Designing a minibinder against NADPH-dependent 7-cyano-7-deazaguanine reductase

A phenylalanine projects from a loop of our target, the NADPH-dependent 7-cyano-7-deazaguanine reductase of Pseudomonas entomophila, and two helices of a 75-residue minibinder gather around its ring. All structures and binding changes described here are computed predictions, not measurements.

Target sequence: MHPAAEHSPLGKSSEYIATYTPSLLFPIPRLAKWAELGVSGDALPWQGVDYWNCFELSWLLPSGKPVVAIGEFAIPCDSPNIIESKSFKLYLNSLNQTKFESVAQLQACLAKDLSAAAGKVVAVKVSTLADVEAQGVTTLPGQCIDALDVTIDNYEQPQPELLRCSTERVVEETVHSHLLKSNCPVTGQPDWGSVVVEYKGRALDHASLLTYLISFRQHADFHEQCVERIYLDLKKLLQPEYLTVYARYVRRGGLDINPYRSTRAISPENLRLVRQ

Starting binder: GEWYEDMSRYVRNEFEKVETGRQKPEYFIEMAERALKAFQGIAKDPNAKRALQGSDEELEAMIRLLRRLIRRARQ

Co-folded model of the target and the binder:
Amino acid sequence: MHPAAEHSPLGKSSEYIATYTPSLLFPIPRLAKWAELGVSGDALPWQGVDYWNCFELSWLLPSGKPVVAIGEFAIPCDSPNIIESKSFKLYLNSLNQTKFESVAQLQACLAKDLSAAAGKVVAVKVSTLADVEAQGVTTLPGQCIDALDVTIDNYEQPQPELLRCSTERVVEETVHSHLLKSNCPVTGQPDWGSVVVEYKGRALDHASLLTYLISFRQHADFHEQCVERIYLDLKKLLQPEYLTVYARYVRRGGLDINPYRSTRAISPENLRLVRQ
Amino acid sequence: GEWYEDMSRYVRNEFEKVETGRQKPEYFIEMAERALKAFQGIAKDPNAKRALQGSDEELEAMIRLLRRLIRRARQ
Repeated sequence: MHPAAEHSPLGKSSEYIATYTPSLLFPIPRLAKWAELGVSGDALPWQGVDYWNCFELSWLLPSGKPVVAIGEFAIPCDSPNIIESKSFKLYLNSLNQTKFESVAQLQACLAKDLSAAAGKVVAVKVSTLADVEAQGVTTLPGQCIDALDVTIDNYEQPQPELLRCSTERVVEETVHSHLLKSNCPVTGQPDWGSVVVEYKGRALDHASLLTYLISFRQHADFHEQCVERIYLDLKKLLQPEYLTVYARYVRRGGLDINPYRSTRAISPENLRLVRQ
Repeated sequence: GEWYEDMSRYVRNEFEKVETGRQKPEYFIEMAERALKAFQGIAKDPNAKRALQGSDEELEAMIRLLRRLIRRARQ
């Protein structure tokens, strides 16, 4: 065992080591948020994941030469906690002047710290810029509904009563919208997103979906809870054989948050949209 | 600093849910006790204090707020 001084004997190395600060990660329990939705933690009505992408990941090689990379974190949708995003950003910043012997050591450090904060194992993938550049950006599947002509008189809170079925026939379709917006309950700042809905069930009236999504615009909720609320409201209306709701939020502070909730046990693609 | 102000507002808003019957006290207490432990950890870590860019007075006020609201939620 090397003593705590292994990386400390260098001149200012104590201040250097002292910048790595996992205690910054701030957990927010999901149980209270699920209770607000009428959901019991013992019987979640969904499966899924919260994908986070970090575009400002950096650390030092043993030589002191900096490295940059893209981080991908997969937090299970049933973790006891979500991680508050500003604290997550501050934690990642604390790595900027920390030396790691390898990417594997960095990944192990991230996995340990994030899993402790979330309360369940968080998968970590660190990618080179070249690898991510090769993936490019893409578009959401299905029909975009944003061109529909709708009249809006509710921006203040989600209103599931706006949702309608167009027919009683069972259909299988995918639709998406780029007009999802809510406000962060911690910072008050807007959270801009795109959402895709894939389902087999009673046919969803697309204009009513658009009107419903717009009702979130001044509502304060975490990204994860917005998606869970949309999922529950659509599940109630559509009585679907399967349902997936997947949101891709605009990055803020170099992080984006992408909650996925589904009736099916699927690992979603961690795709990248033009606003991410 | 800004993070302490944001967190203070968030915690007060969550407590208001308890006061108005929109949330059970035990859920608030779980969140608040976790937050209290996190802030107490920050108080012992000069690097964490520096990273948050808040004053010692803001940190101490946050800890006092959490203790007070936990006590009130238990009543």

That phenylalanine is the target's F26. Mutations are always in the binder, and each variant is built on and compared with the incumbent, the best design so far.

What does D6→Y/N47→S do, given that the binder's D6, in helix 1, rests against target V186 and T187, and its N47, in helix 3, against target T19? Computed binding goes down sharply, and both mutations are dropped. The tyrosine hydrogen-bonds to target E84 and the serine to target T19 and T21, but binder W3 loses its own bond to E84 and binder Y10 leaves target P185. The bulky ring may unsettle helix 1, though either mutation could be responsible.

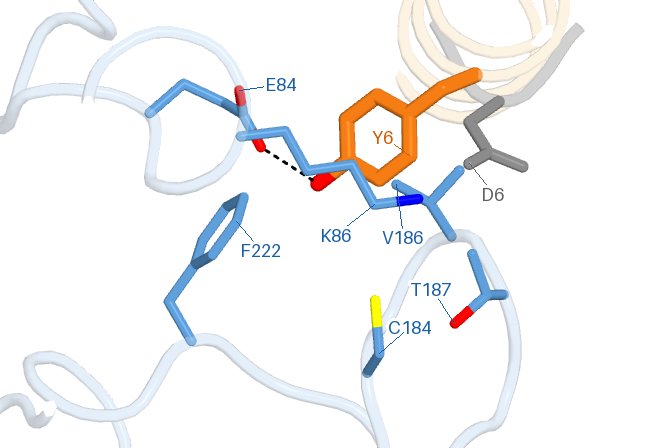
D6→Y near target E84, K86, V186 and T187, with the old side chain gray, the new one orange and target residues blue. Throughout, dashed lines are the polar contacts of just the one model drawn; only those that persist from model to model count as bonds in the text.

How does W3→E fare, replacing a helix 1 tryptophan that lies against target F26 and K86 and hydrogen-bonds to E84? The variant is expected to be a weaker binder, so W3 stays. Glutamate forms a salt bridge with K86 but does not reach F26, which also loses touch with binder F39. An ion pair seems a poor trade for nonpolar cover around that ring.

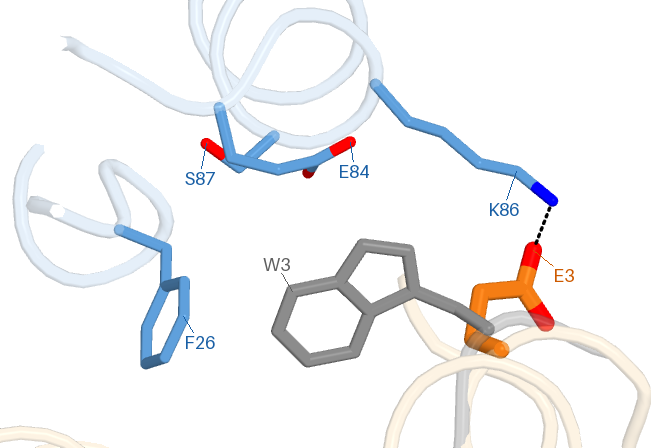
W3→E beside target F26, E84 and K86.

What about W3→Y/K17→Y, which changes the same tryptophan along with a helix 1 lysine that pairs with target E36, close to the like charge of target K33? The predicted effect is negative, and the incumbent stands. The binder's Y3 only grazes target K86 and L90, while its Y17 brushes E36 without a salt bridge. Losses at either position could account for the result.

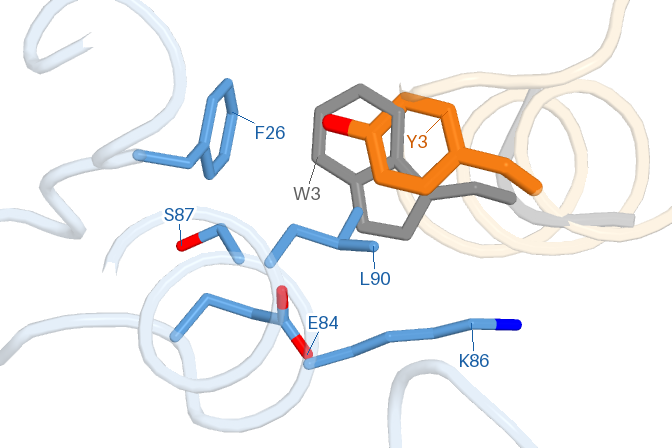
W3→Y with target F26, E84, K86 and L90.

What happens with K17→Y/Y27→G, which replaces that salt-bridging lysine and a helix 2 tyrosine lying across target L31, A32 and A35? This variant is predicted to bind more weakly and is set aside. The new tyrosine finds no lasting partner, and the glycine hardly reaches A32. Glycine removes a broad surface and tends to loosen helices, a plausible cost, although the lost salt bridge may also matter.

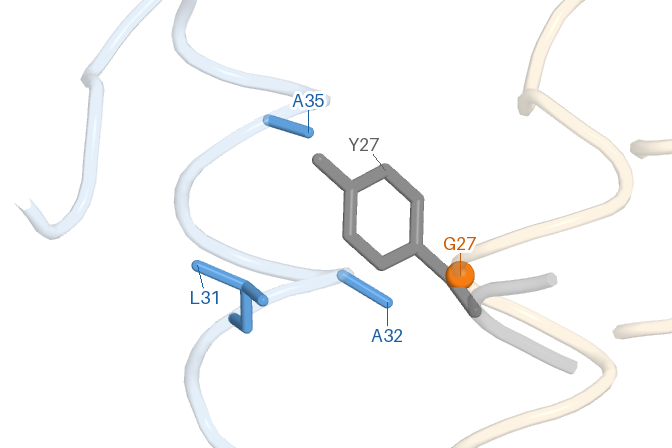
Y27→G opposite target L31, A32 and A35.

What follows from A38→K, which lengthens a small helix 2 residue in contact with target F26? Computed binding goes up, and this variant becomes the incumbent. The lysine keeps the F26 contact and adds hydrogen bonds to the target backbone at S23 and L25. Its reach probably helps: the hydrocarbon stem can lie along the ring while the tip meets more of the surrounding target surface.

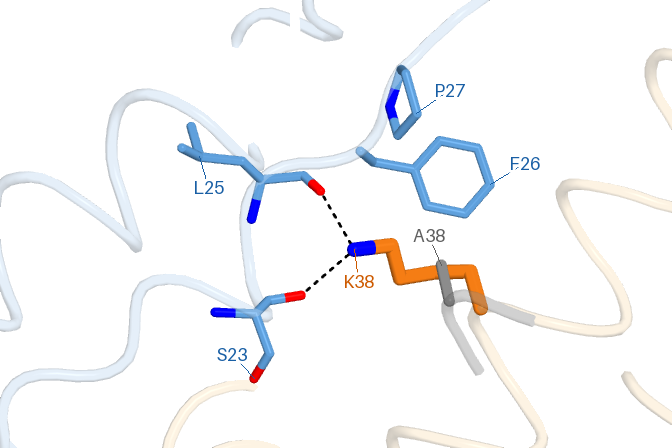
A38→K among target S23, L25, F26 and P27.

How does Q23→A/R50→I compare, when the binder's loop residue Q23 now only skims target A32 and E36, and its R50, in helix 3, skims target Y16? Computed binding is about the same, and neither mutation is kept. The alanine makes no stable contact, while the isoleucine and binder Q53 settle against Y16. These edge contacts may be worth little, or a gain and a loss may cancel.

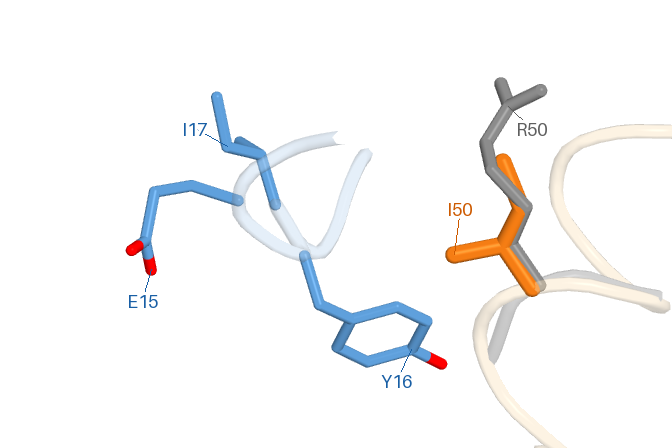
R50→I next to target E15, Y16 and I17.

What comes of R50→E/I63→L, reversing the charge beside target Y16 and altering a helix 4 residue that has no regular target partner? The predicted effect is neutral, so the incumbent remains. The glutamate leans on target I17, and the leucine stays out of the interface. The sign of the charge at position 50 appears to matter little.

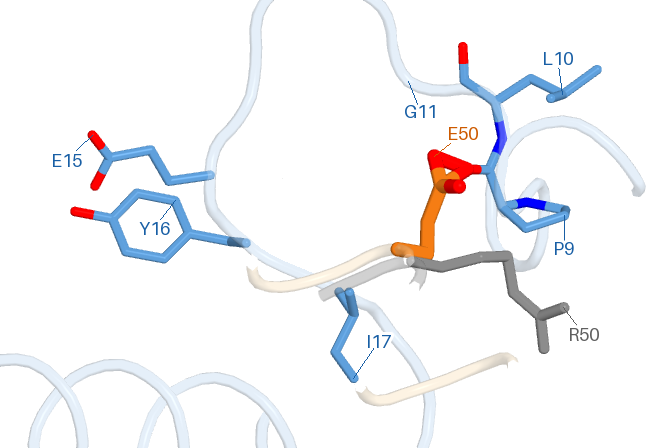
R50→E with target residues including E15, Y16 and I17.

And what of M7→I/R50→F, where the helix 1 methionine touches target F26 and the arginine lightly meets target Y16? Predicted binding hardly moves, and the pair is not carried forward. The isoleucine preserves the F26 contact and the phenylalanine covers target Y16 and I17, but binder D45 loses its hydrogen bond to target S23 and binder N47 leaves target T21. The new packing may simply offset those losses.

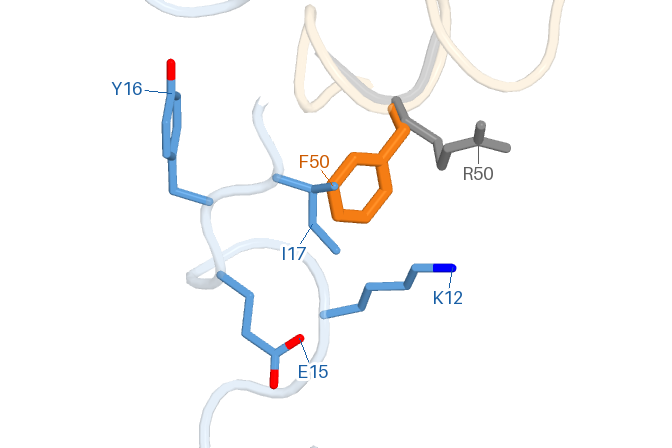
R50→F near target K12, E15, Y16 and I17.

Where does W3→F/E26→K lead, changing the tryptophan that contacts target F26, E84 and K86, plus a helix 2 glutamate with no lasting target contact? The variant is predicted to bind more tightly, and both mutations join the incumbent. Yet binder F3 only brushes those same target residues, and binder K26 engages none, so the contacts do not explain the gain. A smaller nonpolar ring might fit more easily, or the charge reversal might act at a distance.

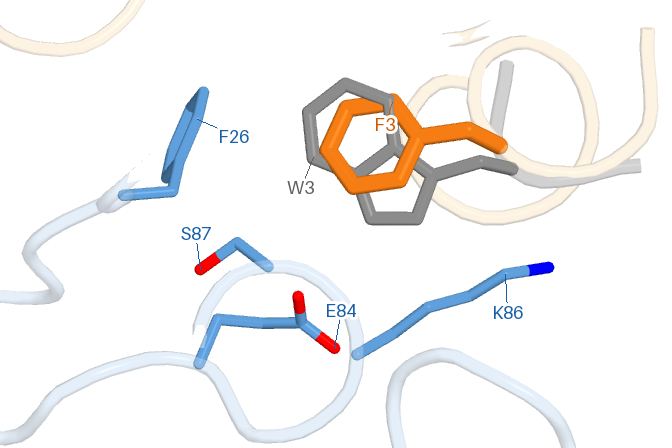
W3→F beside target F26, E84, K86 and S87.

What is the effect of F3→Y/D6→K, adding a hydroxyl to that lightly engaged ring and reversing the charge that sits against target V186 and T187? The predicted effect is strongly negative, and F3 and D6 stay. The tyrosine rests on target K86, and the lysine keeps the aspartate's contacts while adding a hydrogen bond to the T187 backbone. A positive charge near K86 may be unwelcome, but tyrosine at position 3 has now appeared in two variants with weaker predicted binding and could share the blame.

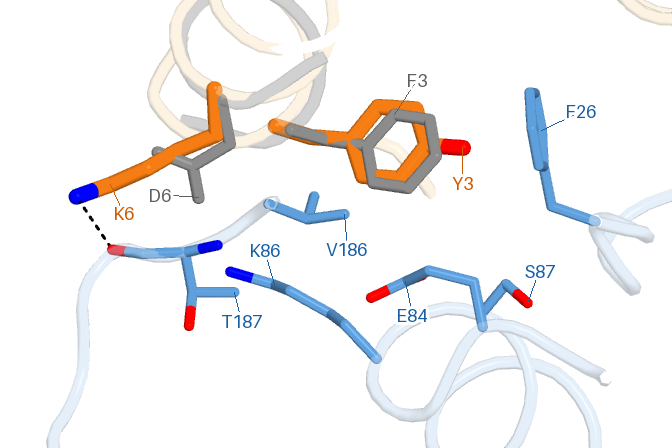
F3→Y/D6→K with target F26, K86, V186 and T187.

How does L52→F do, enlarging a helix 3 leucine that sits against target L24? Computed binding stays roughly level, so the leucine is retained. The ring keeps L24 and extends to target S87 and L90, while binder F3 closes on target F26. There seems to be room for a larger residue here, but no clear reward for filling it.

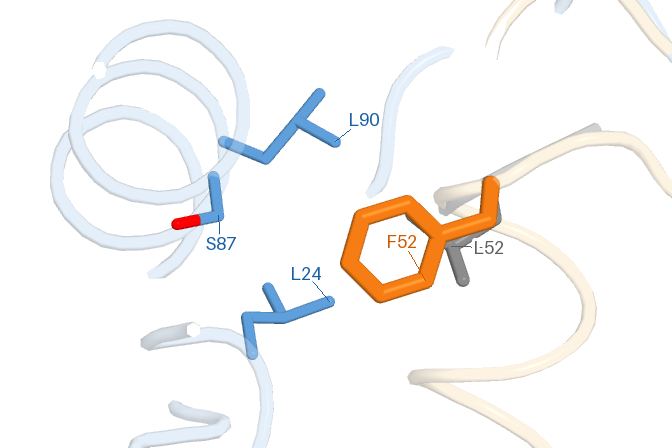
L52→F among target L24, S87 and L90.

What about K38→I/A48→V, when the lysine touches target F26 and bonds to the backbone of S23 and L25, and the helix 3 alanine just reaches target T21, S23 and L24? This variant is expected to be a much weaker binder and is discarded. Isoleucine keeps F26 but cannot make the lysine's hydrogen bonds, and valine makes only glancing contacts. Although helix 1 gains interactions, the binder's F39, D45 and N47 lose theirs with target F26, S23 and T19, respectively. Both new side chains branch close to the backbone, and either might shift how the binder sits.

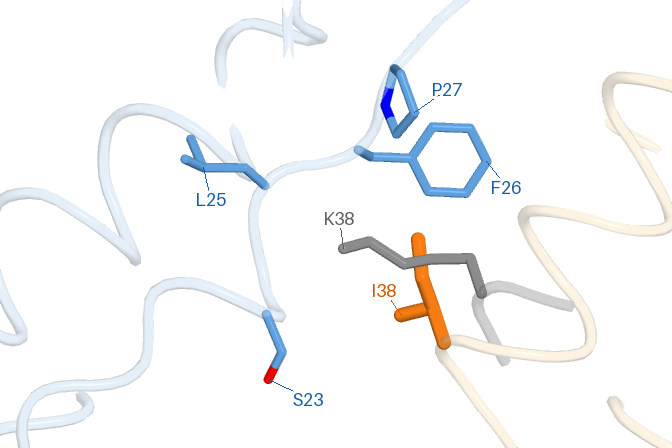
K38→I near target S23, L25, F26 and P27.

What do the conservative mutations D6→E/R50→K bring, with the aspartate against target V186 and T187 and the arginine at the fringe of target E15 and Y16? Predicted binding is essentially unchanged, and neither is adopted. The glutamate holds the old contacts and adds a salt bridge to target K86, while the lysine grazes target I17. Charges give up favorable contact with water when they pair, which may cancel the benefit of the bridge.

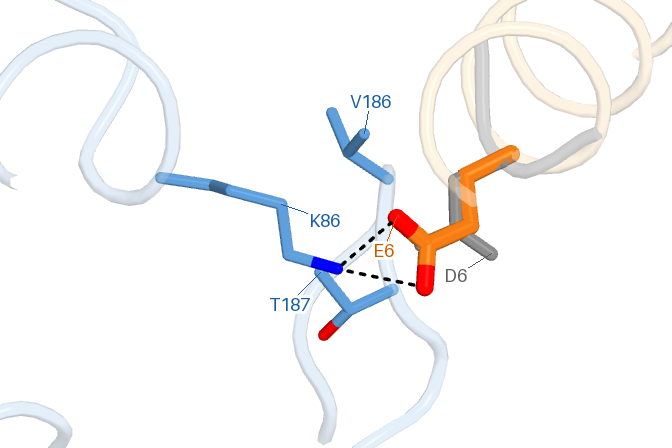
D6→E with target K86, V186 and T187.

What happens when K38→E reverses the charge of the residue that lies on target F26 and bonds to the S23 and L25 backbone? Computed binding is about the same, and K38 remains. Glutamate loses those bonds but contacts target F26 and P27, while binder F3 and M7 gain contacts with target F26 and V186, respectively. Neither the positive charge nor the backbone bonds therefore seem essential. A long, flexible side chain with a polar tip, which alanine and isoleucine both lack, may be what suits this position.

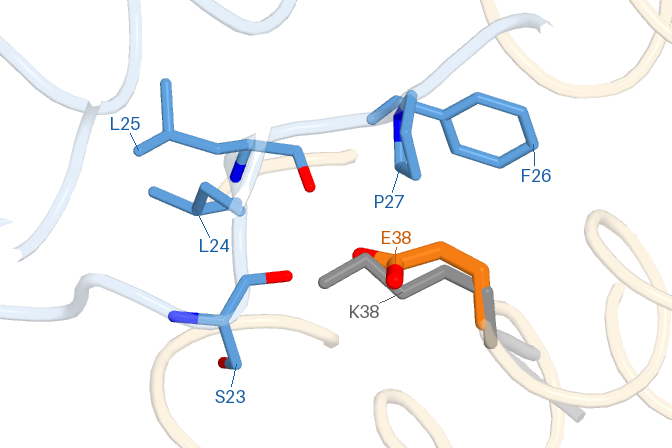
K38→E beside target S23, L25, F26 and P27.

How does M31→F/R34→V turn out in helix 2, where the methionine rests on target P29 and the arginine only skirts target P29 and N81? The predicted effect is positive, and both mutations enter the incumbent. The phenylalanine lies on P29, and the valine meets both target P27 and P29. Binder E30 also gains contact with target P29 and L31, and binder A48 with target L24. Proline rings offer nonpolar faces that probably suit the new side chains, though neither mutation can be credited alone.

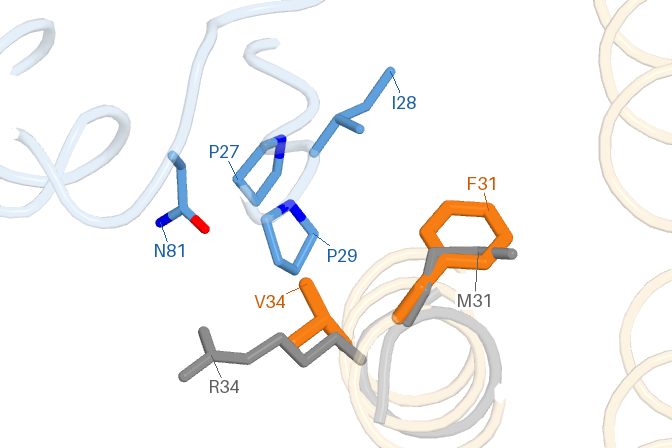
M31→F/R34→V opposite target P27, I28, P29 and N81.

What does D6→E/A43→S do, lengthening the acid next to target V186 and T187 and changing a helix 2 alanine that has no persistent target contact? The predicted effect is neutral, and the incumbent stands. Glutamate again bridges to target K86, which binder F3 now contacts too, while the serine stays clear of the target. Either acid appears to serve at position 6.

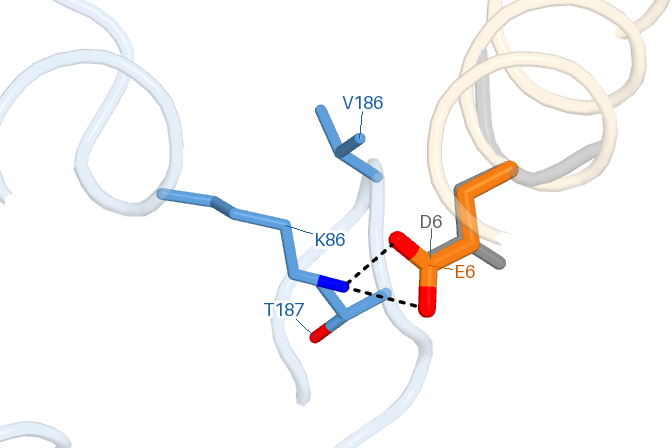
D6→E alongside target K86, V186 and T187.

The best design overall carries W3→F/E26→K/M31→F/R34→V/A38→K and is predicted to bind far more tightly than the starting binder, with a confidently modelled interface.

Final sequence: GEFYEDMSRYVRNEFEKVETGRQKPKYFIEFAEVALKKFQGIAKDPNAKRALQGSDEELEAMIRLLRRLIRRARQ

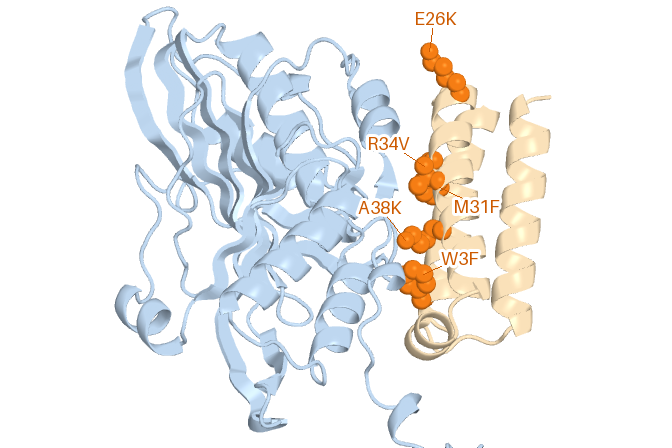
The final complex, with the target pale blue, the binder pale orange and side chains that differ from the start as orange spheres.

The predictions favor a binder that encloses target F26 in nonpolar surface, supplied here by positions 3, 7, 35, 38 and 39. Position 38 does best with a long, polar-tipped residue, either lysine or glutamate. Position 3 suits phenylalanine, at least alongside binder K26. Over the target's P27 and P29, the favored pair is an aromatic ring at 31 and a compact nonpolar residue at 34.

Around this core, the predictions favor keeping an acid at binder position 6 beside target V186 and T187, lysine at 17 opposite target E36, and tyrosine at 27 across target L31, A32 and A35, although the evidence comes from paired mutations. Binder Y10 covers target P185, V186 and F222, but no variant tests it. Extra contacts from positions 50 and 52 bring no clear predicted gain. Glutamate at 3 is best avoided, and the paired variants caution against tyrosine at 3 or 17, tyrosine or lysine at 6, glycine at 27, and isoleucine at 38 combined with valine at 48.